A protein surface that mixes exposed hydrophobic side chains with charged ones sets a binder two tasks: cover the first kind, and leave the second either paired or in water. This site on a bacterial hydrogenase maturation protease is such a surface, with a helix bearing aromatic residues and leucines beside loops bearing lysines and other polar groups. The binder is a nanobody. All structures here are modelled, so every effect on binding is a prediction rather than a measurement.

Target sequence: MKIYVFGNPLVPEDSLPLKYLSELERVFPDINFITVDPNENFPPQGEHNLIILDTVQGIEKPVLLNLSDFESHKKTPVSPHDYDLLFHLLLLKKLGKINTAKIIGIPQYNNESILKEVRQLIINLLRV

Starting nanobody: QVQLVESGGGMVQPGGSLRLSCAASGFTSSNALMSWVRRAPGKGPEWVSDISWRRGLMWYADSVKGRFTISRDNAKNTLYLQMNSLKPEDTALYYCARRYVEDGDIEEHWGQGTQVTVSS

Predicted complex (target, then binder):
């Protein structure tokens, strides 16, 4: 399993996925956590089914977002506000460049439960 | 009202360069995706490049990666496309587009386009 990790260590509200990375790698040694290079296109060539760890603006708890939930509706639930990656992924699916995408959304600000909840979301993905 | 006005198109020889601009007005949200899309004669729309307005994440079509650079100036509310090493197949009408969510709806706004012609 590969999980692509977005983040900017110079921007605190976008840094949390990178801050969790060491602990996630320790807990899930068989998962390949790949930090996304901002100077390279995403996704890498040949990657059609994506799992992404990213900051989502406007959420208070970690959430699992499935790209398929946004394809068939003009209206989206008012919860995730980091739509830039979502719209890019929707475009890529429309172009046939990807098949599926799942986003493990992390709030912009840390508290004691966030990392634990992220670990639980990843555990749930491993059981499917 | 959201307005997107492209400029900077023109005629150029192969190997030349152009810089397109898209002046944006009428919105206050920073969570939009801005795009360049082109339409060649007799063809459908082709996505060229995206930039996230808040984070500045950038993506390129394979056909333009390494030759084109998307950028923004948030103070001027302006999107740019620097096009280098231009080829005849880059000839198209270039559109600026904005995608965002408002009141639970996905919204798109498009400019009228600026023509780029690459010919010897």
């Amino acid at each position: 399993m590969k999980i692509y990790v977005f983040g900017n260590p110079l921007v605190p509200e976008d840094s949390l996925p990178l801050k969790y990375l060491s602990e996630l790698e320790r807990v899930f040694p068989d998962i390949n956590f790949i930090t996304v290079d901002p100077n390279e296109n995403f996704p890498p060539q040949g990657e059609h089914n994506l799992i992404i760890l990213d900051t989502v603006q406007g959420i208070e708890k970690p959430v699992l977002l499935n790209l398929s939930d946004f394809e068939s509706h003009k209206k989206t639930p008012v919860s995730p506000h980091d739509y830039d990656l979502l719209f890019h992924l929707l475009l890529l699916k429309k172009l046939g460049k990807i098949n599926t995408a799942k986003i493990i959304g992390i709030p912009q600000y840390n508290n004691e439960s966030i990392l634990k909840e992220v670990r639980q979301l990843i555990i749930n993905l491993l059981r499917v | 009202q959201v307005q997107l006005v492209e400029s900077g198109g023109g005629m150029v020889q192969p190997g030349g360069s152009l810089r397109l601009s898209c002046a944006a007005s009428g919105f206050t949200s920073s969570n939009a995706l801005m795009s360049w899309v082109r339409r060649a004669p007799g063809k459908g729309p082709e996505w060229v490049s995206d930039i996230s307005w808040r984070r500045g994440l950038m993506w390129y079509a394979d056909s333009v990666k390494g030759r084109f650079t998307i950028s923004r100036d948030n103070a001027k509310n302006t999107l740019y496309l620097q096009m280098n090493s231009l080829k005849p197949e880059d000839t198209a009408l270039y559109y600026c587009a904005r995608r965002y969510v408002e009141d639970g709806d996905i919204e798109e706004h498009w400019g009228q386009g600026t023509q780029v012609t690459v010919s010897s």

Residues are numbered sequentially along each chain, not by an antibody scheme. Initially, nanobody Leu33, Val101 and Ile106 lie against target Phe87, while nanobody Ser52 and Arg55 engage target Asp84. Each round alters the reference, meaning the best nanobody so far.

## Round 1: position 100

Tyrosine 100 to valine replaces a ring in CDR3, the third binding loop, that only grazes target Phe87. Predicted affinity is about the same, and the reference stands. Valine is just as marginal a contact, suggesting that the ring contributes little.

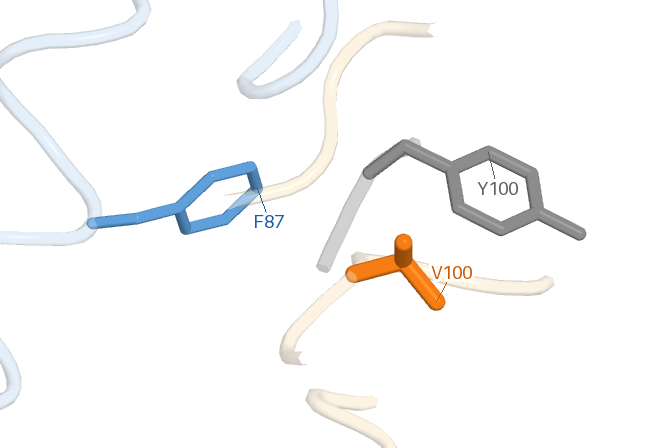
Tyrosine 100 to valine near target Phe87, with the old side chain gray, the new one orange and target residues blue. Throughout, dashed lines are the polar contacts of just the one model drawn; only those that persist from model to model count as bonds in the text.

## Round 2: position 105

Aspartate 105 to valine removes a CDR3 charge in faint contact with target Lys74 and Lys75. The substitution is expected to enhance affinity and enters the reference.

Valine rests against both lysines and target His73. Lysine has a long hydrocarbon stem beneath its charge, so nonpolar packing may be worth more here than a loosely placed carboxylate. Contacts also appear elsewhere, including nanobody Pro45 with target Leu95.

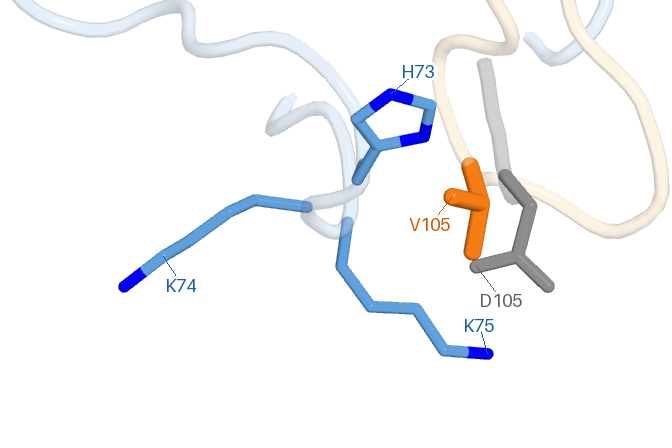
Aspartate 105 to valine beside target His73, Lys74 and Lys75.

## Round 3: position 57

In CDR2, leucine 57 to lysine changes a residue that skims target Asp84. This is predicted to strengthen binding, and the lysine is carried forward.

It only just reaches target Pro38, which hardly explains the gain. Other contacts rearrange: the backbone of nanobody Pro45 gains a hydrogen bond to target Lys97, and nanobody Trp47 trades target Leu91 and Leu92 for Asn41.

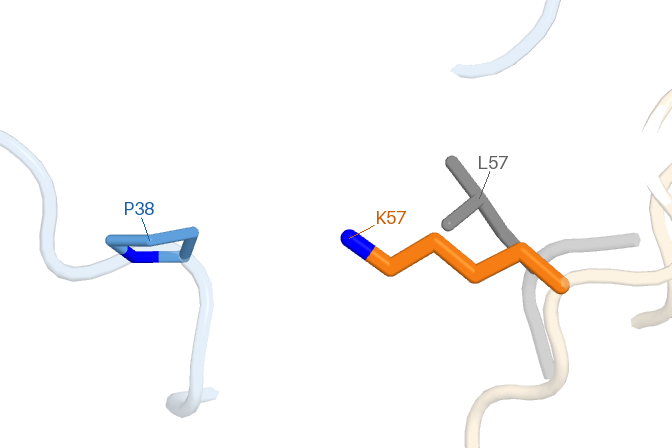
Leucine 57 to lysine near target Pro38, with the old nanobody laid onto the new pose.

## Round 4: position 103

Aspartate 103 to glycine strips the side chain from a CDR3 residue whose backbone hydrogen-bonds to target Lys75. Expected affinity holds level, so the aspartate stays. The bond survives with glycine, which probably explains the tolerance.

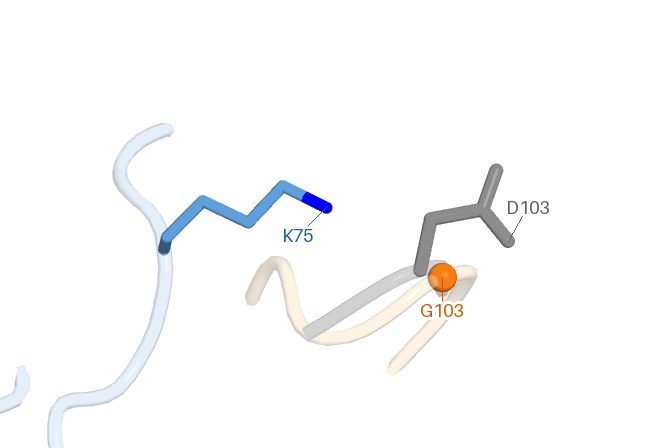
Aspartate 103 to glycine beside target Lys75.

## Round 5: position 52

Serine 52 to arginine enlarges a CDR2 residue that hydrogen-bonds to target Asp84. The change is predicted to weaken binding and is set aside.

Arginine does pack against that aspartate and form a salt bridge. However, nanobody Arg55 already pairs with it, and a second bulky cation may cost more in crowding and repulsion than it returns.

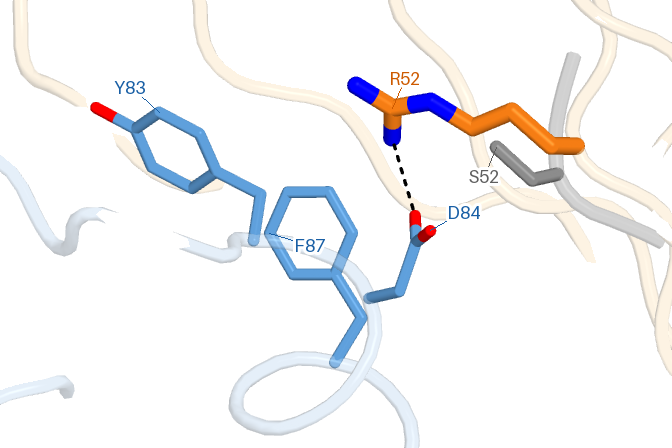
Serine 52 to arginine among target Tyr83, Asp84 and Phe87.

## Round 6: positions 33 and 101

Leucine 33 to valine in CDR1 accompanies valine 101 to alanine in CDR3. The leucine contacts target Asp84, Phe87 and His88, and the original valine contacts target Tyr83 and Phe87. Modelled binding scarcely changes, and neither substitution is kept.

The smaller residues retain all these partners except His88, while nanobody Trp47 regains target Leu91 and Leu92. Gains and losses may cancel.

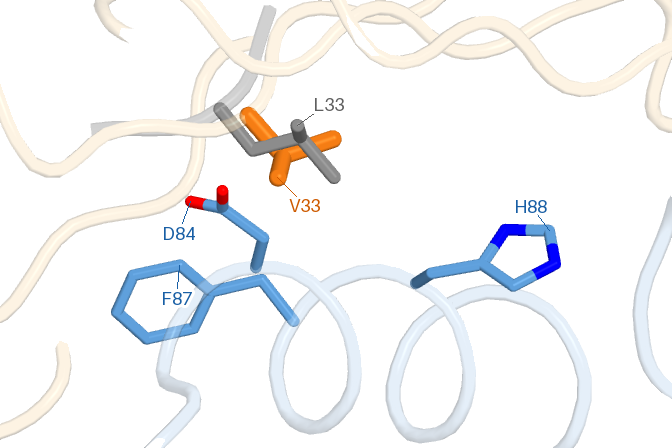
Leucine 33 to valine beside target Asp84, Phe87 and His88.

## Round 7: positions 31 and 104

Asparagine 31 to serine alters a CDR1 residue at the edge of target Tyr83 and Phe87. Alongside it, glycine 104 to glutamate alters a CDR3 residue whose backbone hydrogen-bonds to target Thr76. The pair leaves predicted affinity much as it was, and the reference holds.

Serine brushes target Phe87, while glutamate keeps the backbone bonds and adds packing and a salt bridge with target Lys75. Competition from water may limit that bridge's value.

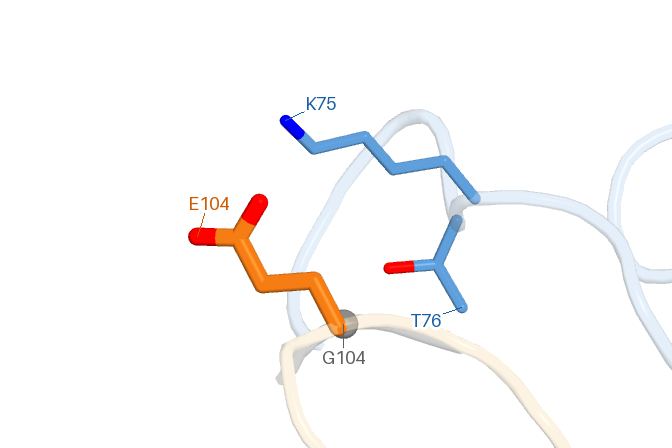
Glycine 104 to glutamate beside target Lys75 and Thr76.

## Round 8: position 104

Glycine 104 to aspartate puts a shorter acid on the backbone that bonds to target Thr76. No clear change in affinity is expected, so glycine remains. One hydrogen bond goes, but the link between the two backbones persists and may be sufficient.

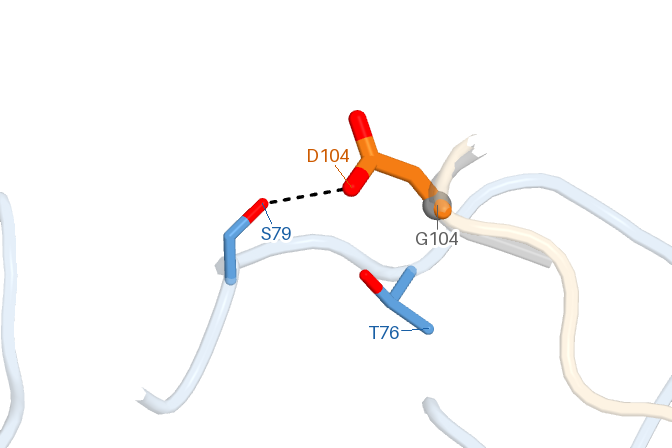
Glycine 104 to aspartate near target Thr76 and Ser79.

## Round 9: positions 32 and 99

Alanine 32 to arginine in CDR1 comes with arginine 99 to leucine in CDR3. The alanine lightly touches target Phe87, and the original arginine lies across target Phe87 and Leu90. Together the substitutions are expected to reduce affinity, and both are dropped.

The new arginine meets target His81 and Phe87 and forms a salt bridge with Asp82, but the leucine retains only Phe87. Lost reach along the helix could matter, although either substitution might be responsible.

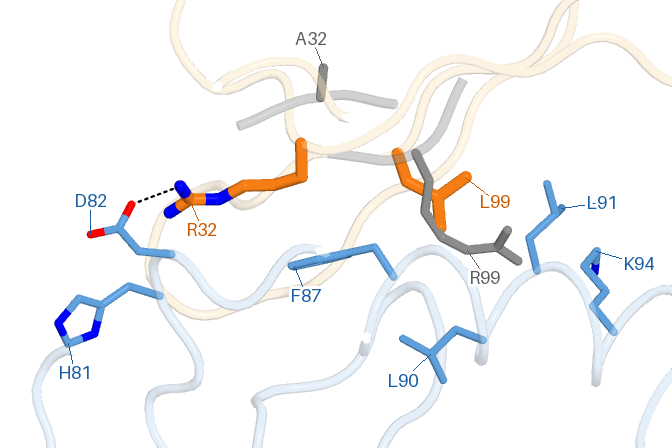
Arginine 99 to leucine and alanine 32 to arginine, with target His81, Asp82, Phe87 and Leu90.

## Round 10: position 99

Arginine 99 to proline replaces the side chain spanning target Phe87 and Leu90. It is predicted to weaken binding greatly, and the reference is unchanged.

Proline keeps only Phe87, the nanobody shifts on the target, and its Arg55 loses the salt bridge to target Asp84. Proline's constrained backbone may distort the base of CDR3.

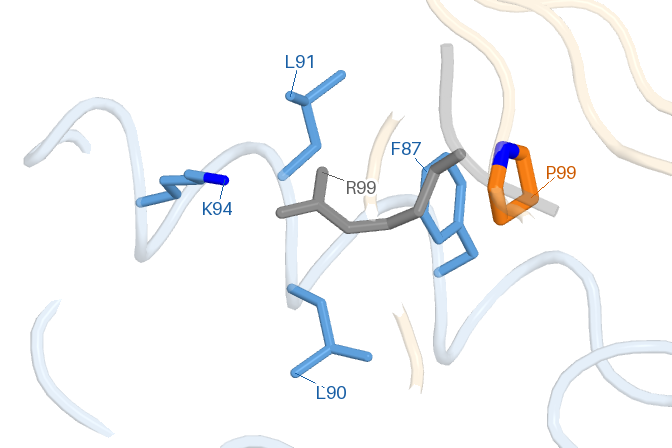
Arginine 99 to proline near target Phe87, Leu90, Leu91 and Lys94.

## Round 11: position 104

Glycine 104 to leucine adds hydrophobic bulk where the nanobody backbone meets target Thr76. Computed binding is similar, and leucine is not adopted. The hydrogen bonds persist without new packing, again suggesting that this position works through its backbone.

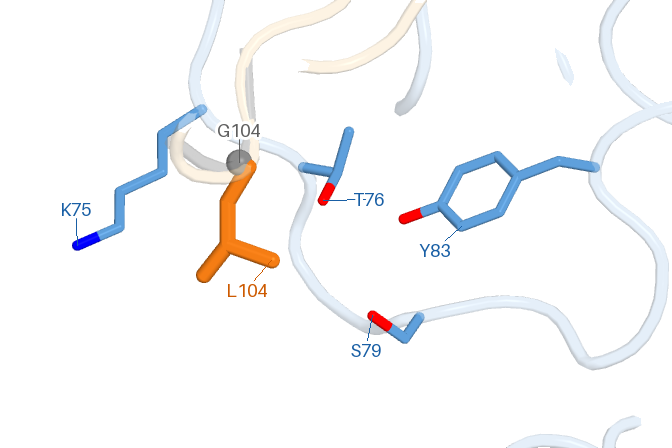
Glycine 104 to leucine near target Lys75, Thr76, Ser79 and Tyr83.

## Round 12: position 99

Arginine 99 to glutamate reverses the charge lying over target Phe87 and Leu90. Because this is expected to reduce affinity, the reference keeps arginine.

Glutamate contacts target Phe87 and Leu91 but loses Leu90. Placing a carboxylate against these nonpolar groups probably carries a cost in shed water.

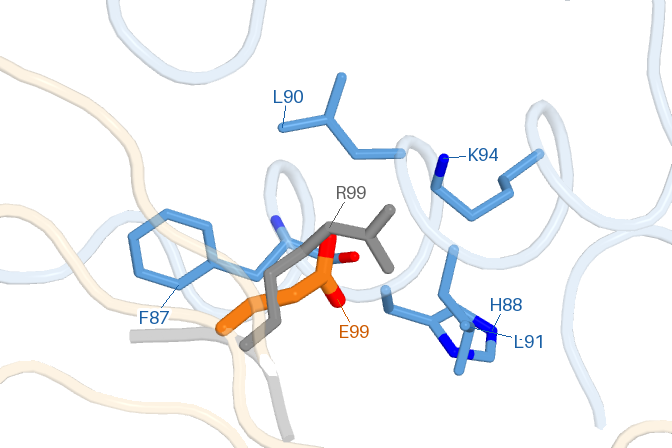
Arginine 99 to glutamate near target Phe87, His88, Leu90, Leu91 and Lys94.

## Round 13: positions 99 and 100

Arginine 99 to tryptophan is paired with tyrosine 100 to aspartate. The arginine covers target Phe87 and Leu90, whereas the tyrosine merely grazes Phe87. The pair is predicted to strengthen binding and becomes part of the reference.

Tryptophan spreads over target Phe87, Leu90, Leu91 and Lys94, although nanobody Trp110 loses that lysine. Aspartate remains peripheral. The broad indole ring plausibly suits this hydrophobic helix face, but neither substitution is tested alone.

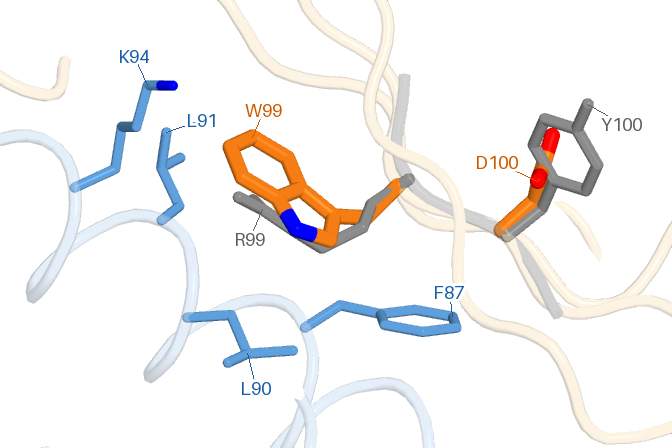
Arginine 99 to tryptophan and tyrosine 100 to aspartate, with target Phe87, Leu90, Leu91 and Lys94.

## Round 14: positions 100 and 104

Aspartate 100 to tryptophan and glycine 104 to glutamine change residues that respectively skim target Phe87 and hydrogen-bond to target Thr76. Predicted affinity barely moves, and neither is retained.

Even tryptophan makes little contact from this position, and glutamine preserves the backbone-to-backbone bond. Neither side chain appears to add useful packing.

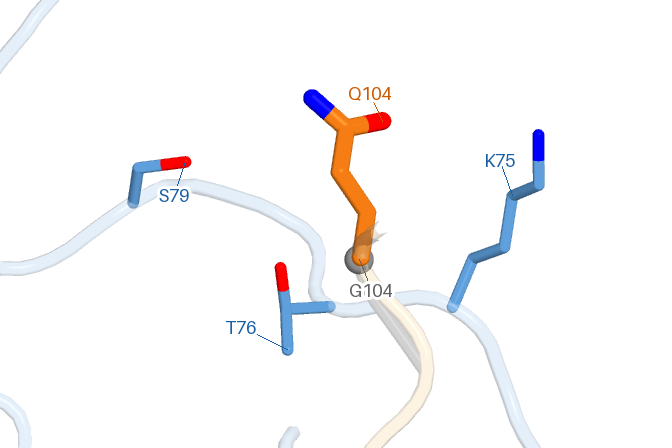
Glycine 104 to glutamine near target Lys75, Thr76 and Ser79.

## Round 15: positions 100 and 107

Aspartate 100 to tyrosine restores the original residue at the margin of target Phe87. With it, glutamate 107 to phenylalanine replaces a CDR3 residue that lies against target His73 and hydrogen-bonds to it. Binding is expected to stay about the same, leaving the reference in place.

Tyrosine remains marginal, and phenylalanine keeps the packing without the hydrogen bond. A new backbone bond between nanobody Ile106 and target Lys74 may compensate.

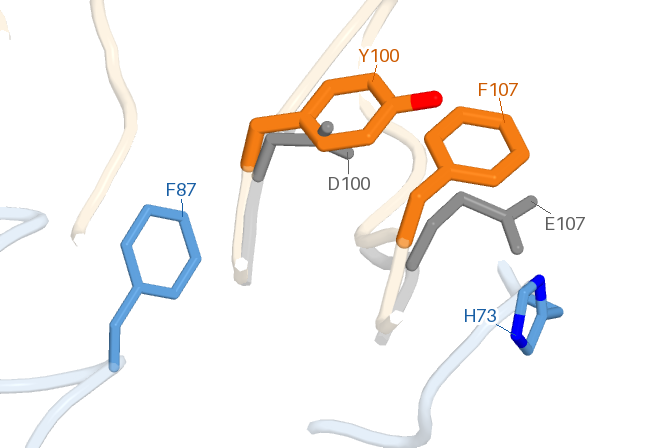
Glutamate 107 to phenylalanine and aspartate 100 to tyrosine, with target His73 and Phe87.

## What the predictions favor

The best design comes from round 13 and is predicted to bind far better than the start. It carries leucine 57 to lysine, arginine 99 to tryptophan, tyrosine 100 to aspartate and aspartate 105 to valine.

Final nanobody: QVQLVESGGGMVQPGGSLRLSCAASGFTSSNALMSWVRRAPGKGPEWVSDISWRRGKMWYADSVKGRFTISRDNAKNTLYLQMNSLKPEDTALYYCARWDVEDGVIEEHWGQGTQVTVSS

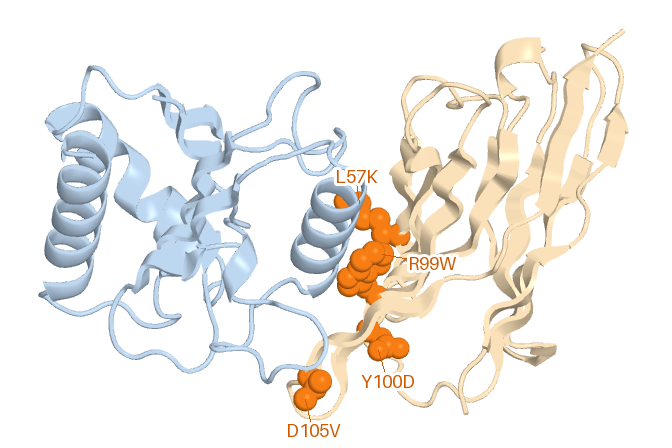
The final complex, with the target pale blue, the nanobody pale orange and side chains that differ from the start as orange spheres.

The predictions favor broad hydrophobic cover of the target helix around Phe87, Leu90 and Leu91. Nanobody Trp99 spans these residues, with Leu33, Val101 and Ile106 alongside and framework Val37, Trp47 and Trp110 extending the cover. Against the target loop from His73 to Thr76, they favor nonpolar valine at nanobody position 105, amid backbone hydrogen bonds from positions 103, 104 and 106.

At the polar edge, the preferred arrangement is a small hydrogen-bonding residue at nanobody position 52, with Arg55 pairing with target Asp82 and Asp84. Lysine is favored at nanobody position 57 and reaches the backbone of target Pro38 in the final model. Nanobody positions 100 and 104 appear to accept varied side chains.

The models argue against arginine at nanobody position 52, proline or glutamate at 99, and arginine at 32 combined with leucine at 99. An added salt bridge is not enough to expect tighter binding at this site.